Interviewer: This site on a DUF2110 family protein mixes greasy leucine and aromatic side chains with charged lysines. How does a minibinder cover the first kind while accommodating the second?

The target sequence is: MKDYSIAMTTHIIVMDCADDTEKKRVRYVIDKWEAERKGKVSEVKAIVVKADLDEGEVGDFLEELYSKISAGRVETYKAEIEQVEPEKRIESLKVVFKDNIKSVEKLVSFIFSKKNSTLREHRYLSDNFSEMDYTVYMRRGKGGVGVKVVLREERGGETAADIRLEGIEDAPKSLKEELIGDFSYFDVELEGE

The starting binder is: SNLMRVLADVAVYLAAPYESGDPSRLISRLQRAYAETPESEPDRRAGIQESINVLERLRDQGIDESDVAHLRMLVTMLRRLAREAAAR

A model of the two together, with the target as the first chain:
């Protein structure tokens, strides 16, 4: 726990978890802090609505909401809300393999199986073109790193992997360095120092 | 080392997989190599386990050229990791 010598500000944190795995990871952190910081962290078990309406429309919206819910279950707050956005960073890496796209997909899957990762989507766009979307949860990172792997098989039987990493602060750079190390053990061409 | 010897025999198997017969002895030797690999060497353990998984697929489901290529790449990786360990 950090000591805030000036003032404490109430934060409302809204999270849009990508799947049940992220929900469980988030739930673990919430439960831990609720137990350890009694009264300072609590889950708001309510419907949260974002309304981008003008003042007249907000009034009408609220009146209609109040007509549907018990009076004692409504608390209304007026707040000045500043959206705090962490700095997003993007990294890129290109790897050229001397083998077909199917074998490269297997290798990519193996590399990410060694990491705390989740395959979000695997799209087969053609026999020579596919995309694999991962989220990788770095230790000491600030959130998951989104990874898009675009695979293209060339006429020579080689496969190019264009890898785009997006995440908060230094997490994408750290993951890029890990991937460079992982791929350096194979007979591949690396581009993206 | 035992790992380097079994990887050489896996490479021979991969050079002619349709003619090399049952890989079960290679699998057993890789399982022993896995057991001998310390938990402080996670990349070697993961590579050996994946190699076992691929050989089991080749044994049980038939020769798939993408699995052959994948295993060839794993052999390359494992050889490099083993050489690094021997140079310590």
């Amino acid at each position: 726990m950090k000591d805030y010598s000036i003032a404490m500000t109430t934060h409302i944190i809204v999270m849009d978890c990508a799947d049940d795995t992220e929900k469980k990871r988030v739930r673990y952190v919430i439960d831990k802090w609720e137990a350890e910081r009694k009264g300072k962290v609590s889950e708001v078990k309510a419907i949260v609505v974002k309304a981008d309406l003008d003042e007249g429309e907000v009034g009408d919206f609220l009146e209609e909401l109040y007509s549907k819910i018990s009076a004692g279950r409504v608390e209304t707050y007026k707040a000045e809300i500043e959206q705090v956005e962490p700095e997003k960073r993007i990294e890129s890496l290109k790897v050229v393999f001397k083998d077909n796209i199917k074998s490269v997909e297997k290798l990519v899957s193996f590399i990410f199986s060694k990491k705390n990762s989740t395959l979000r989507e695997h799209r087969y766009l053609s026999d020579n073109f596919s995309e694999m979307d991962y989220t990788v949860y770095m230790r000491r990172g600030k959130g998951g790193v989104g990874v898009k792997v675009v695979l293209r098989e060339e006429r020579g039987g080689e496969t190019a992997a264009d890898i785009r990493l997006e995440g908060i602060e230094d997490a994408p750079k750290s993951l890029k360095e890990e991937l460079i190390g992982d791929f350096s053990y194979f007979d591949v061409e690396l581009e993206g120092e | 080392s035992n790992l380097m010897r079994v990887l050489a025999d896996v490479a021979v198997y991969l050079a002619a997989p349709y003619e090399s017969g049952d890989p079960s002895r290679l699998i057993s030797r890789l399982q022993r190599a896995y057991a001998e690999t310390p938990e402080s060497e996670p990349d070697r353990r993961a590579g050996i386990q994946e190699s076992i998984n691929v050989l089991e697929r080749l044994r049980d489901q038939g020769i798939d050229e993408s699995d052959v290529a994948h295993l060839r790449m794993l052999v390359t990786m494992l050889r490099r990791l083993a050489r690094e360990a021997a140079a310590r």

Designer: Binder helix 4 lies across the target's Leu107, Phe110, Tyr185 and Phe186, with help from helix 3, while acidic binder residues pair with target Lys106 and Lys114. All structures and binding effects here are computed, not measured. Each candidate is compared with its parent, the best design so far.

Interviewer: What does Arg80Tyr do in helix 4?

Designer: It ranks far worse. The arginine hydrogen-bonds to the target backbone at Ser184, Tyr185 and Phe186, rests against Tyr185 and forms a salt bridge with Asp187. The candidate has no reliable bound model, plausibly because tyrosine lacks both the charge and the multiple hydrogen-bond donors.

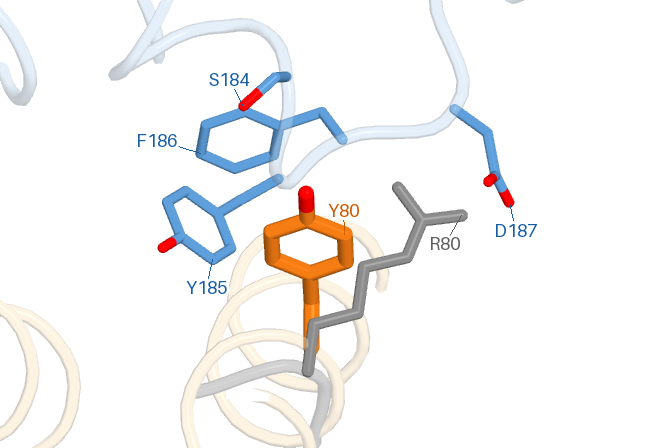
Arg80Tyr overlaid on the parent's pose, with the old side chain gray, the new one orange, and target Ser184, Tyr185, Phe186 and Asp187 blue. The close-ups each come from a single predicted structure, whose polar contacts are dashed; the text counts only contacts that most of the models share.

Interviewer: And Met77Val, in the same helix?

Designer: Binding is predicted to be much weaker. Methionine nestles among target Phe110, Tyr185 and Phe186, whereas the valine candidate cannot be placed with confidence. A short, branched side chain probably fails to reach those rings.

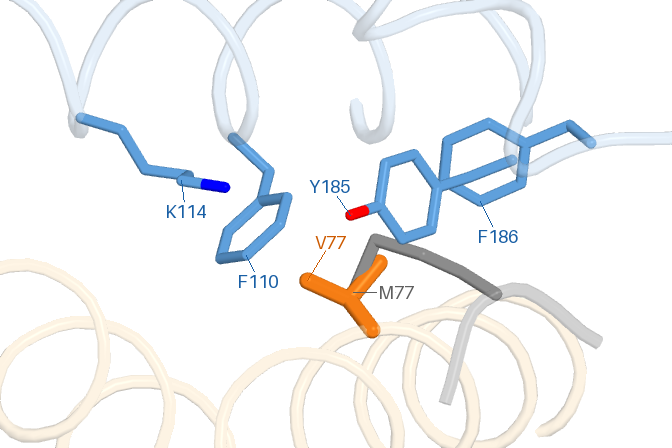
Met77Val with target Phe110, Lys114, Tyr185 and Phe186.

Interviewer: What about Tyr13Arg in helix 1?

Designer: It is computed to be strongly unfavorable. The tyrosine has no consistent contact with the target, yet replacing it leaves the binding mode uncertain. Interface contacts do not explain this, though an effect on the binder's own fold is possible.

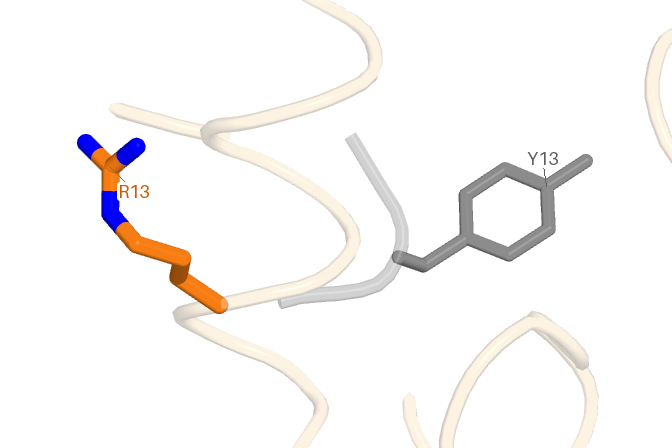
Tyr13Arg overlaid on the parent's pose, with no target residue near enough to draw.

Interviewer: How does Asp67Pro fare in helix 4?

Designer: It is expected to reduce affinity sharply. Aspartate forms a salt bridge with target Lys106, and no dependable complex emerges with proline. Proline removes the charge and the backbone amide hydrogen, so it may cost both the bridge and the local helix geometry.

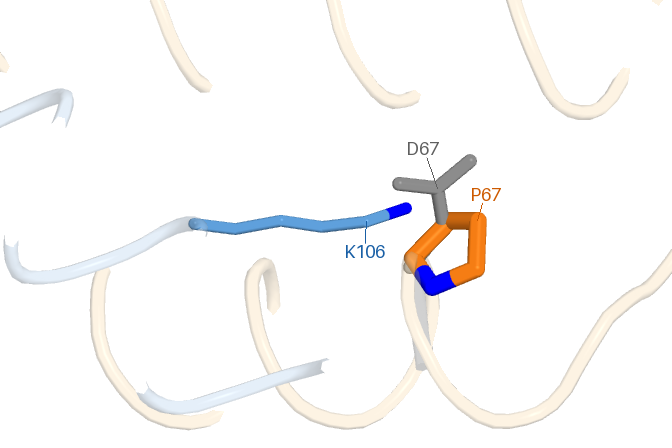
Asp67Pro overlaid on the parent's pose, with target Lys106.

Interviewer: Farther along that helix, what happens with Leu81Phe?

Designer: The candidate ranks much worse. Both leucine and phenylalanine lie against target Tyr185, so the contacts leave the loss unexplained. The larger, flat ring may simply fit less well.

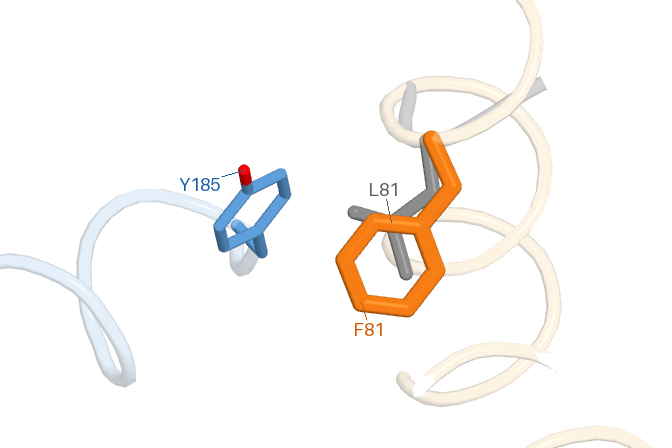
Leu81Phe with target Tyr185.

Interviewer: And Leu74Tyr?

Designer: It is predicted to bind far more weakly. From the middle of helix 4, leucine makes a nonpolar contact with target Phe110. With tyrosine the binder's placement is unresolved, perhaps because this spot cannot take the extra bulk or the hydroxyl.

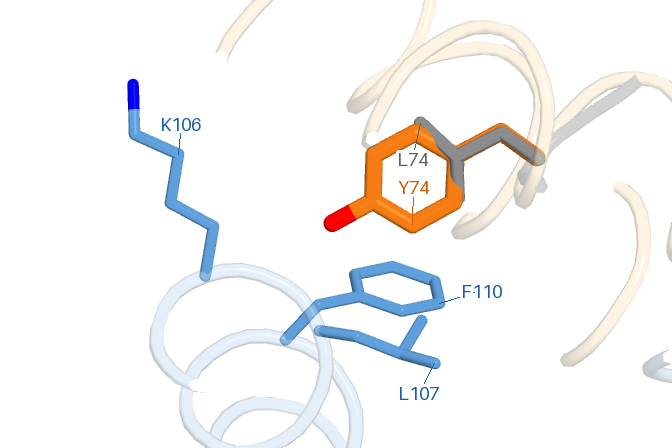
Leu74Tyr overlaid on the parent's pose, with target Lys106, Leu107 and Phe110.

Interviewer: What comes of Ala69Val?

Designer: That replacement is computed to be highly unfavorable. This helix 4 alanine only grazes target Asp99 and Ser103, and the valine candidate gives no trustworthy arrangement. Crowding or valine's weaker preference for helices could be responsible.

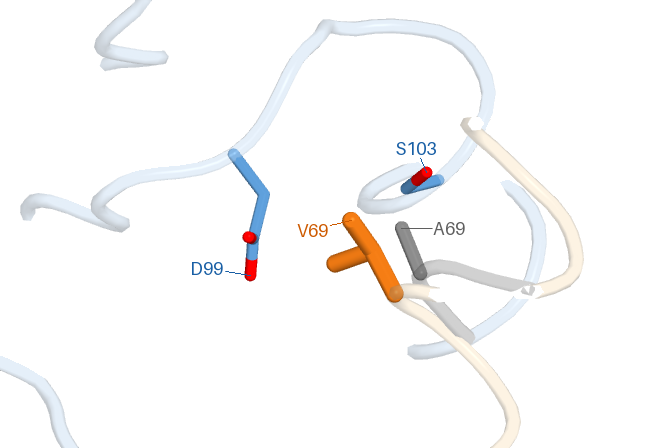
Ala69Val with target Asp99 and Ser103.

Interviewer: And Ala69Gly at the same position?

Designer: It also ranks far worse, again without a reliable complex. Alanine's light contacts hardly explain either loss, and crowding cannot apply to glycine. Both replacements favor helices less than alanine does, so helix stability is a plausible common cause.

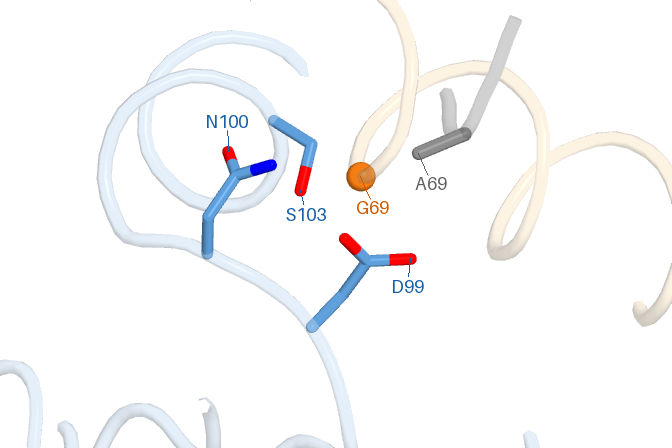
Ala69Gly overlaid on the parent's pose, with target Asp99, Asn100 and Ser103.

Interviewer: What does Asp67Glu do?

Designer: It is expected to enhance affinity, and this candidate succeeds the starting design as the parent. Glutamate keeps the salt bridge to target Lys106 and also lies against that residue, probably thanks to its extra methylene. Elsewhere, binder Asp64 loses its bridge to Lys106, while binder Arg57 no longer holds a like charge near that lysine. The gain may reflect this whole rearrangement.

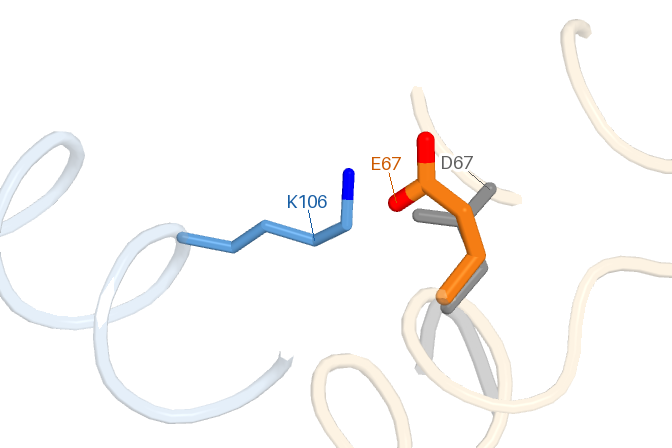
Asp67Glu with target Lys106.

Interviewer: On that parent, how does Met73Asp fare?

Designer: Much weaker binding is predicted. This helix 4 methionine touches target Asp99, Ser103, Leu107 and Phe186, while the aspartate candidate finds no convincing fit. A carboxylate is likely costly to bury against nonpolar residues, especially near another acid.

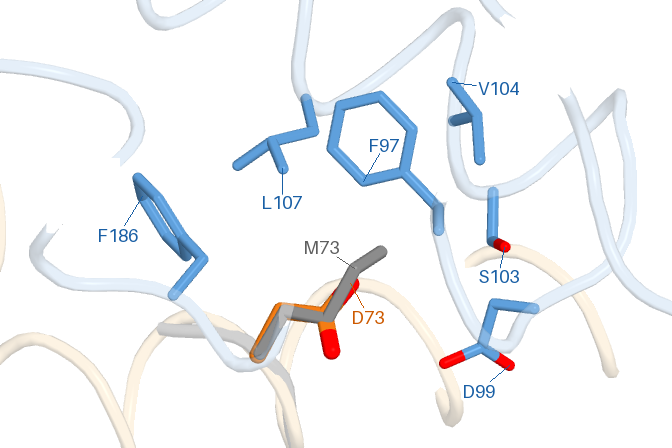
Met73Asp overlaid on the parent's pose, with target residues including Asp99, Ser103, Leu107 and Phe186.

Interviewer: What about Ser66Leu, near the beginning of helix 4?

Designer: It ranks far worse than the parent. Serine sits against target Lys102 and Ser103, and with leucine the bound orientation becomes uncertain. This polar edge seems better suited to a small polar residue than a bulky, greasy one.

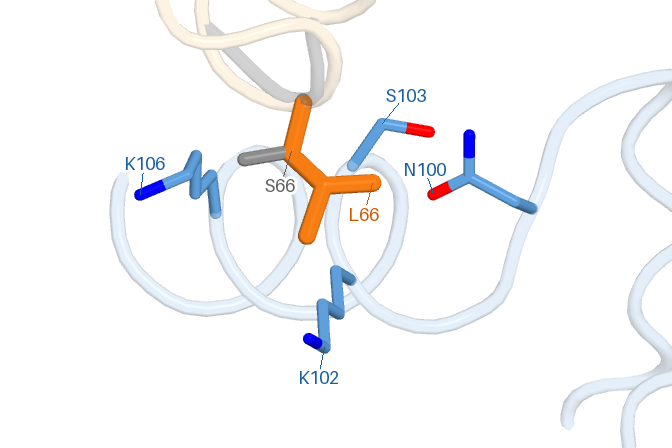
Ser66Leu overlaid on the parent's pose, with target Asn100, Lys102, Ser103 and Lys106.

Interviewer: And Arg80Leu?

Designer: A large reduction in affinity is expected. In this parent, arginine leans on target Tyr185 and hydrogen-bonds to the Phe186 backbone. Leucine, like tyrosine earlier, yields no dependable complex, suggesting that nonpolar contact cannot substitute for arginine's reach and charged, hydrogen-bonding tip.

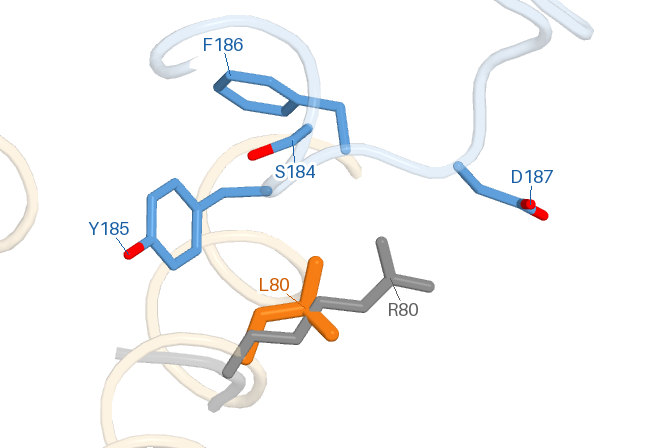
Arg80Leu overlaid on the parent's pose, with target Ser184, Tyr185, Phe186 and Asp187.

Interviewer: How does Met77Val behave with Glu67 present?

Designer: Again it is computed to be strongly unfavorable. The parent's methionine still spans target Phe110, Tyr185 and Phe186, and valine again leaves the docking uncertain. The gain at position 67 apparently cannot make up for a shorter side chain here.

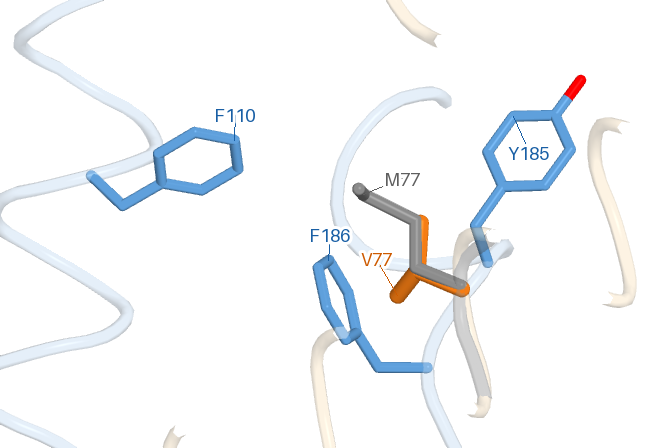
Met77Val overlaid on the parent's pose, with target Phe110, Tyr185 and Phe186.

Interviewer: What happens with His70Tyr in helix 4?

Designer: The candidate is predicted to bind far more tightly and becomes the parent, keeping Glu67. Histidine contacts target Lys106 and Leu107; tyrosine retains both and also reaches Phe110. Its larger ring probably covers the hydrophobic face of that target helix more completely.

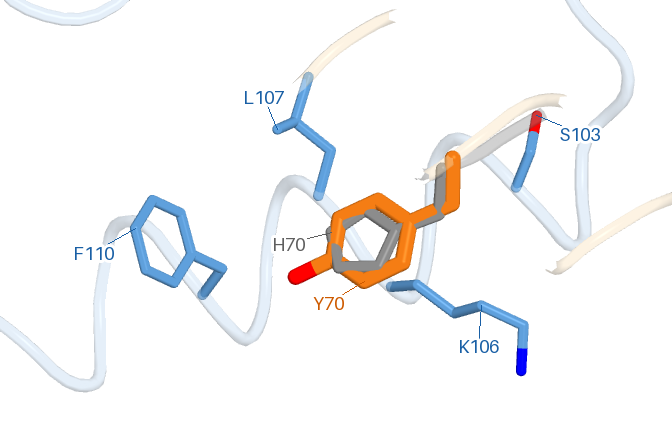
His70Tyr with target Ser103, Lys106, Leu107 and Phe110.

Interviewer: In helix 3, what does Ala46Lys do?

Designer: It ranks much worse. Alanine fits against target Phe110 and Lys114, whereas lysine loses Phe110 and only brushes Lys114. Bringing a positive charge near that target lysine may compound the lost contact.

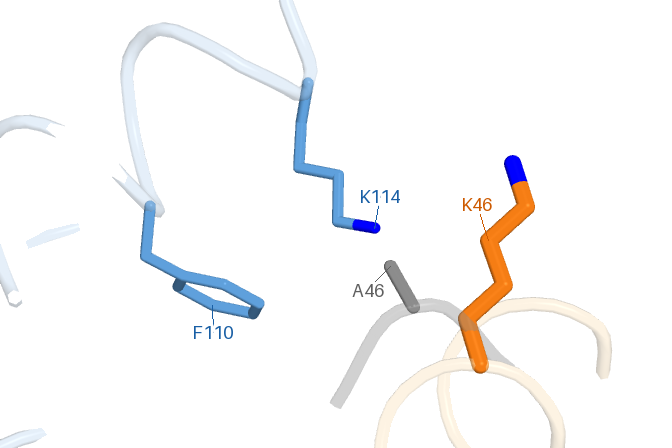
Ala46Lys with target Phe110 and Lys114.

Interviewer: And Ala46Glu?

Designer: Predicted affinity is essentially unchanged, and the parent keeps alanine. Glutamate only skims target Phe110 and Lys114, so looser contact alone is unlikely to explain the lysine result. Charge probably matters: near Lys114, an acid may offset a poorer fit while a base aggravates it.

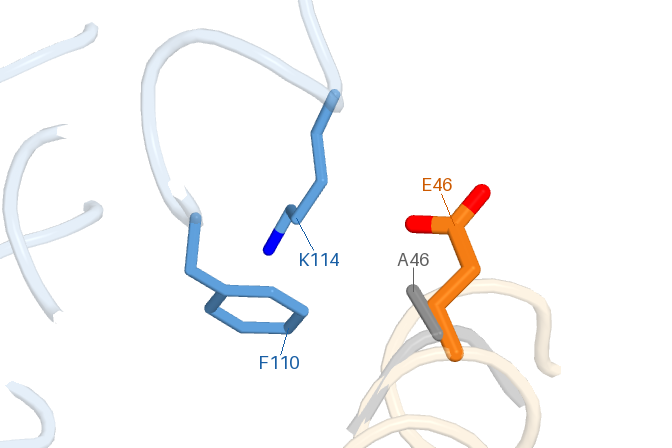
Ala46Glu with target Phe110 and Lys114.

Interviewer: What about Tyr70Phe?

Designer: It ranks about the same, so tyrosine stays. Phenylalanine likewise meets target Lys106, Leu107 and Phe110, although binder Met73 loses touch with target Asp99. This suggests that the ring supplies the advantage over histidine and the hydroxyl adds little.

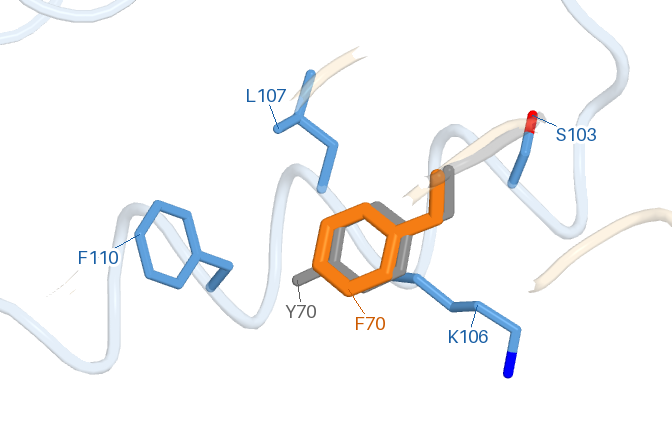
Tyr70Phe with target Ser103, Lys106, Leu107 and Phe110.

Interviewer: Which design ranks best overall?

Designer: The one carrying Asp67Glu and His70Tyr, which ranks far better than the start and has a confidently predicted interface.

Its sequence is: SNLMRVLADVAVYLAAPYESGDPSRLISRLQRAYAETPESEPDRRAGIQESINVLERLRDQGIDESEVAYLRMLVTMLRRLAREAAAR

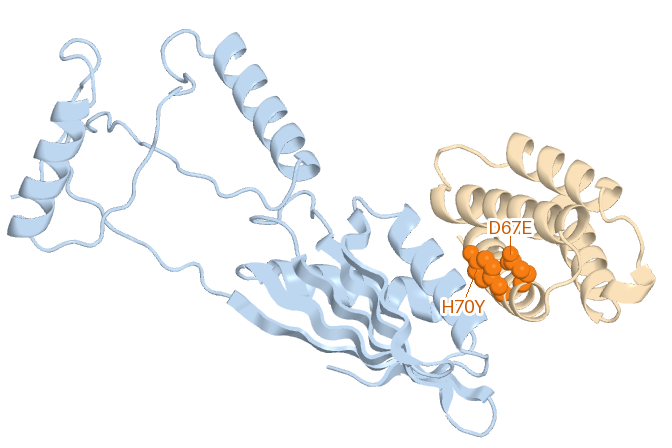
The final complex, with the target pale blue, the binder pale orange, and the side chains from Asp67Glu and His70Tyr as orange spheres.

Interviewer: So what does this target want from a binder?

Designer: The predictions favor a helix with a closely fitted nonpolar face. On the binder, that means tyrosine or phenylalanine at 70, long, flexible methionines at 73 and 77, and leucines at 74 and 81. Together they cover target Leu107, Phe110, Tyr185 and Phe186.

Around that core, they favor glutamate at 67 for target Lys106 and arginine at 80 for the target backbone at Phe186. Binder Asp43 also pairs with target Lys114, and binder Glu84 hydrogen-bonds to target Tyr185, though no replacement tests either. Small residues suit positions 66, 69 and 46, with glutamate tolerated at 46.

The predictions argue against shortening Met77, putting an acid at 73 or a lysine at 46, and adding bulk at 66, 74 or 81. They also disfavor trading Arg80 for an uncharged residue and placing poor helix formers at 67 or 69. Even Tyr13, with no steady hold on the target, appears worth keeping.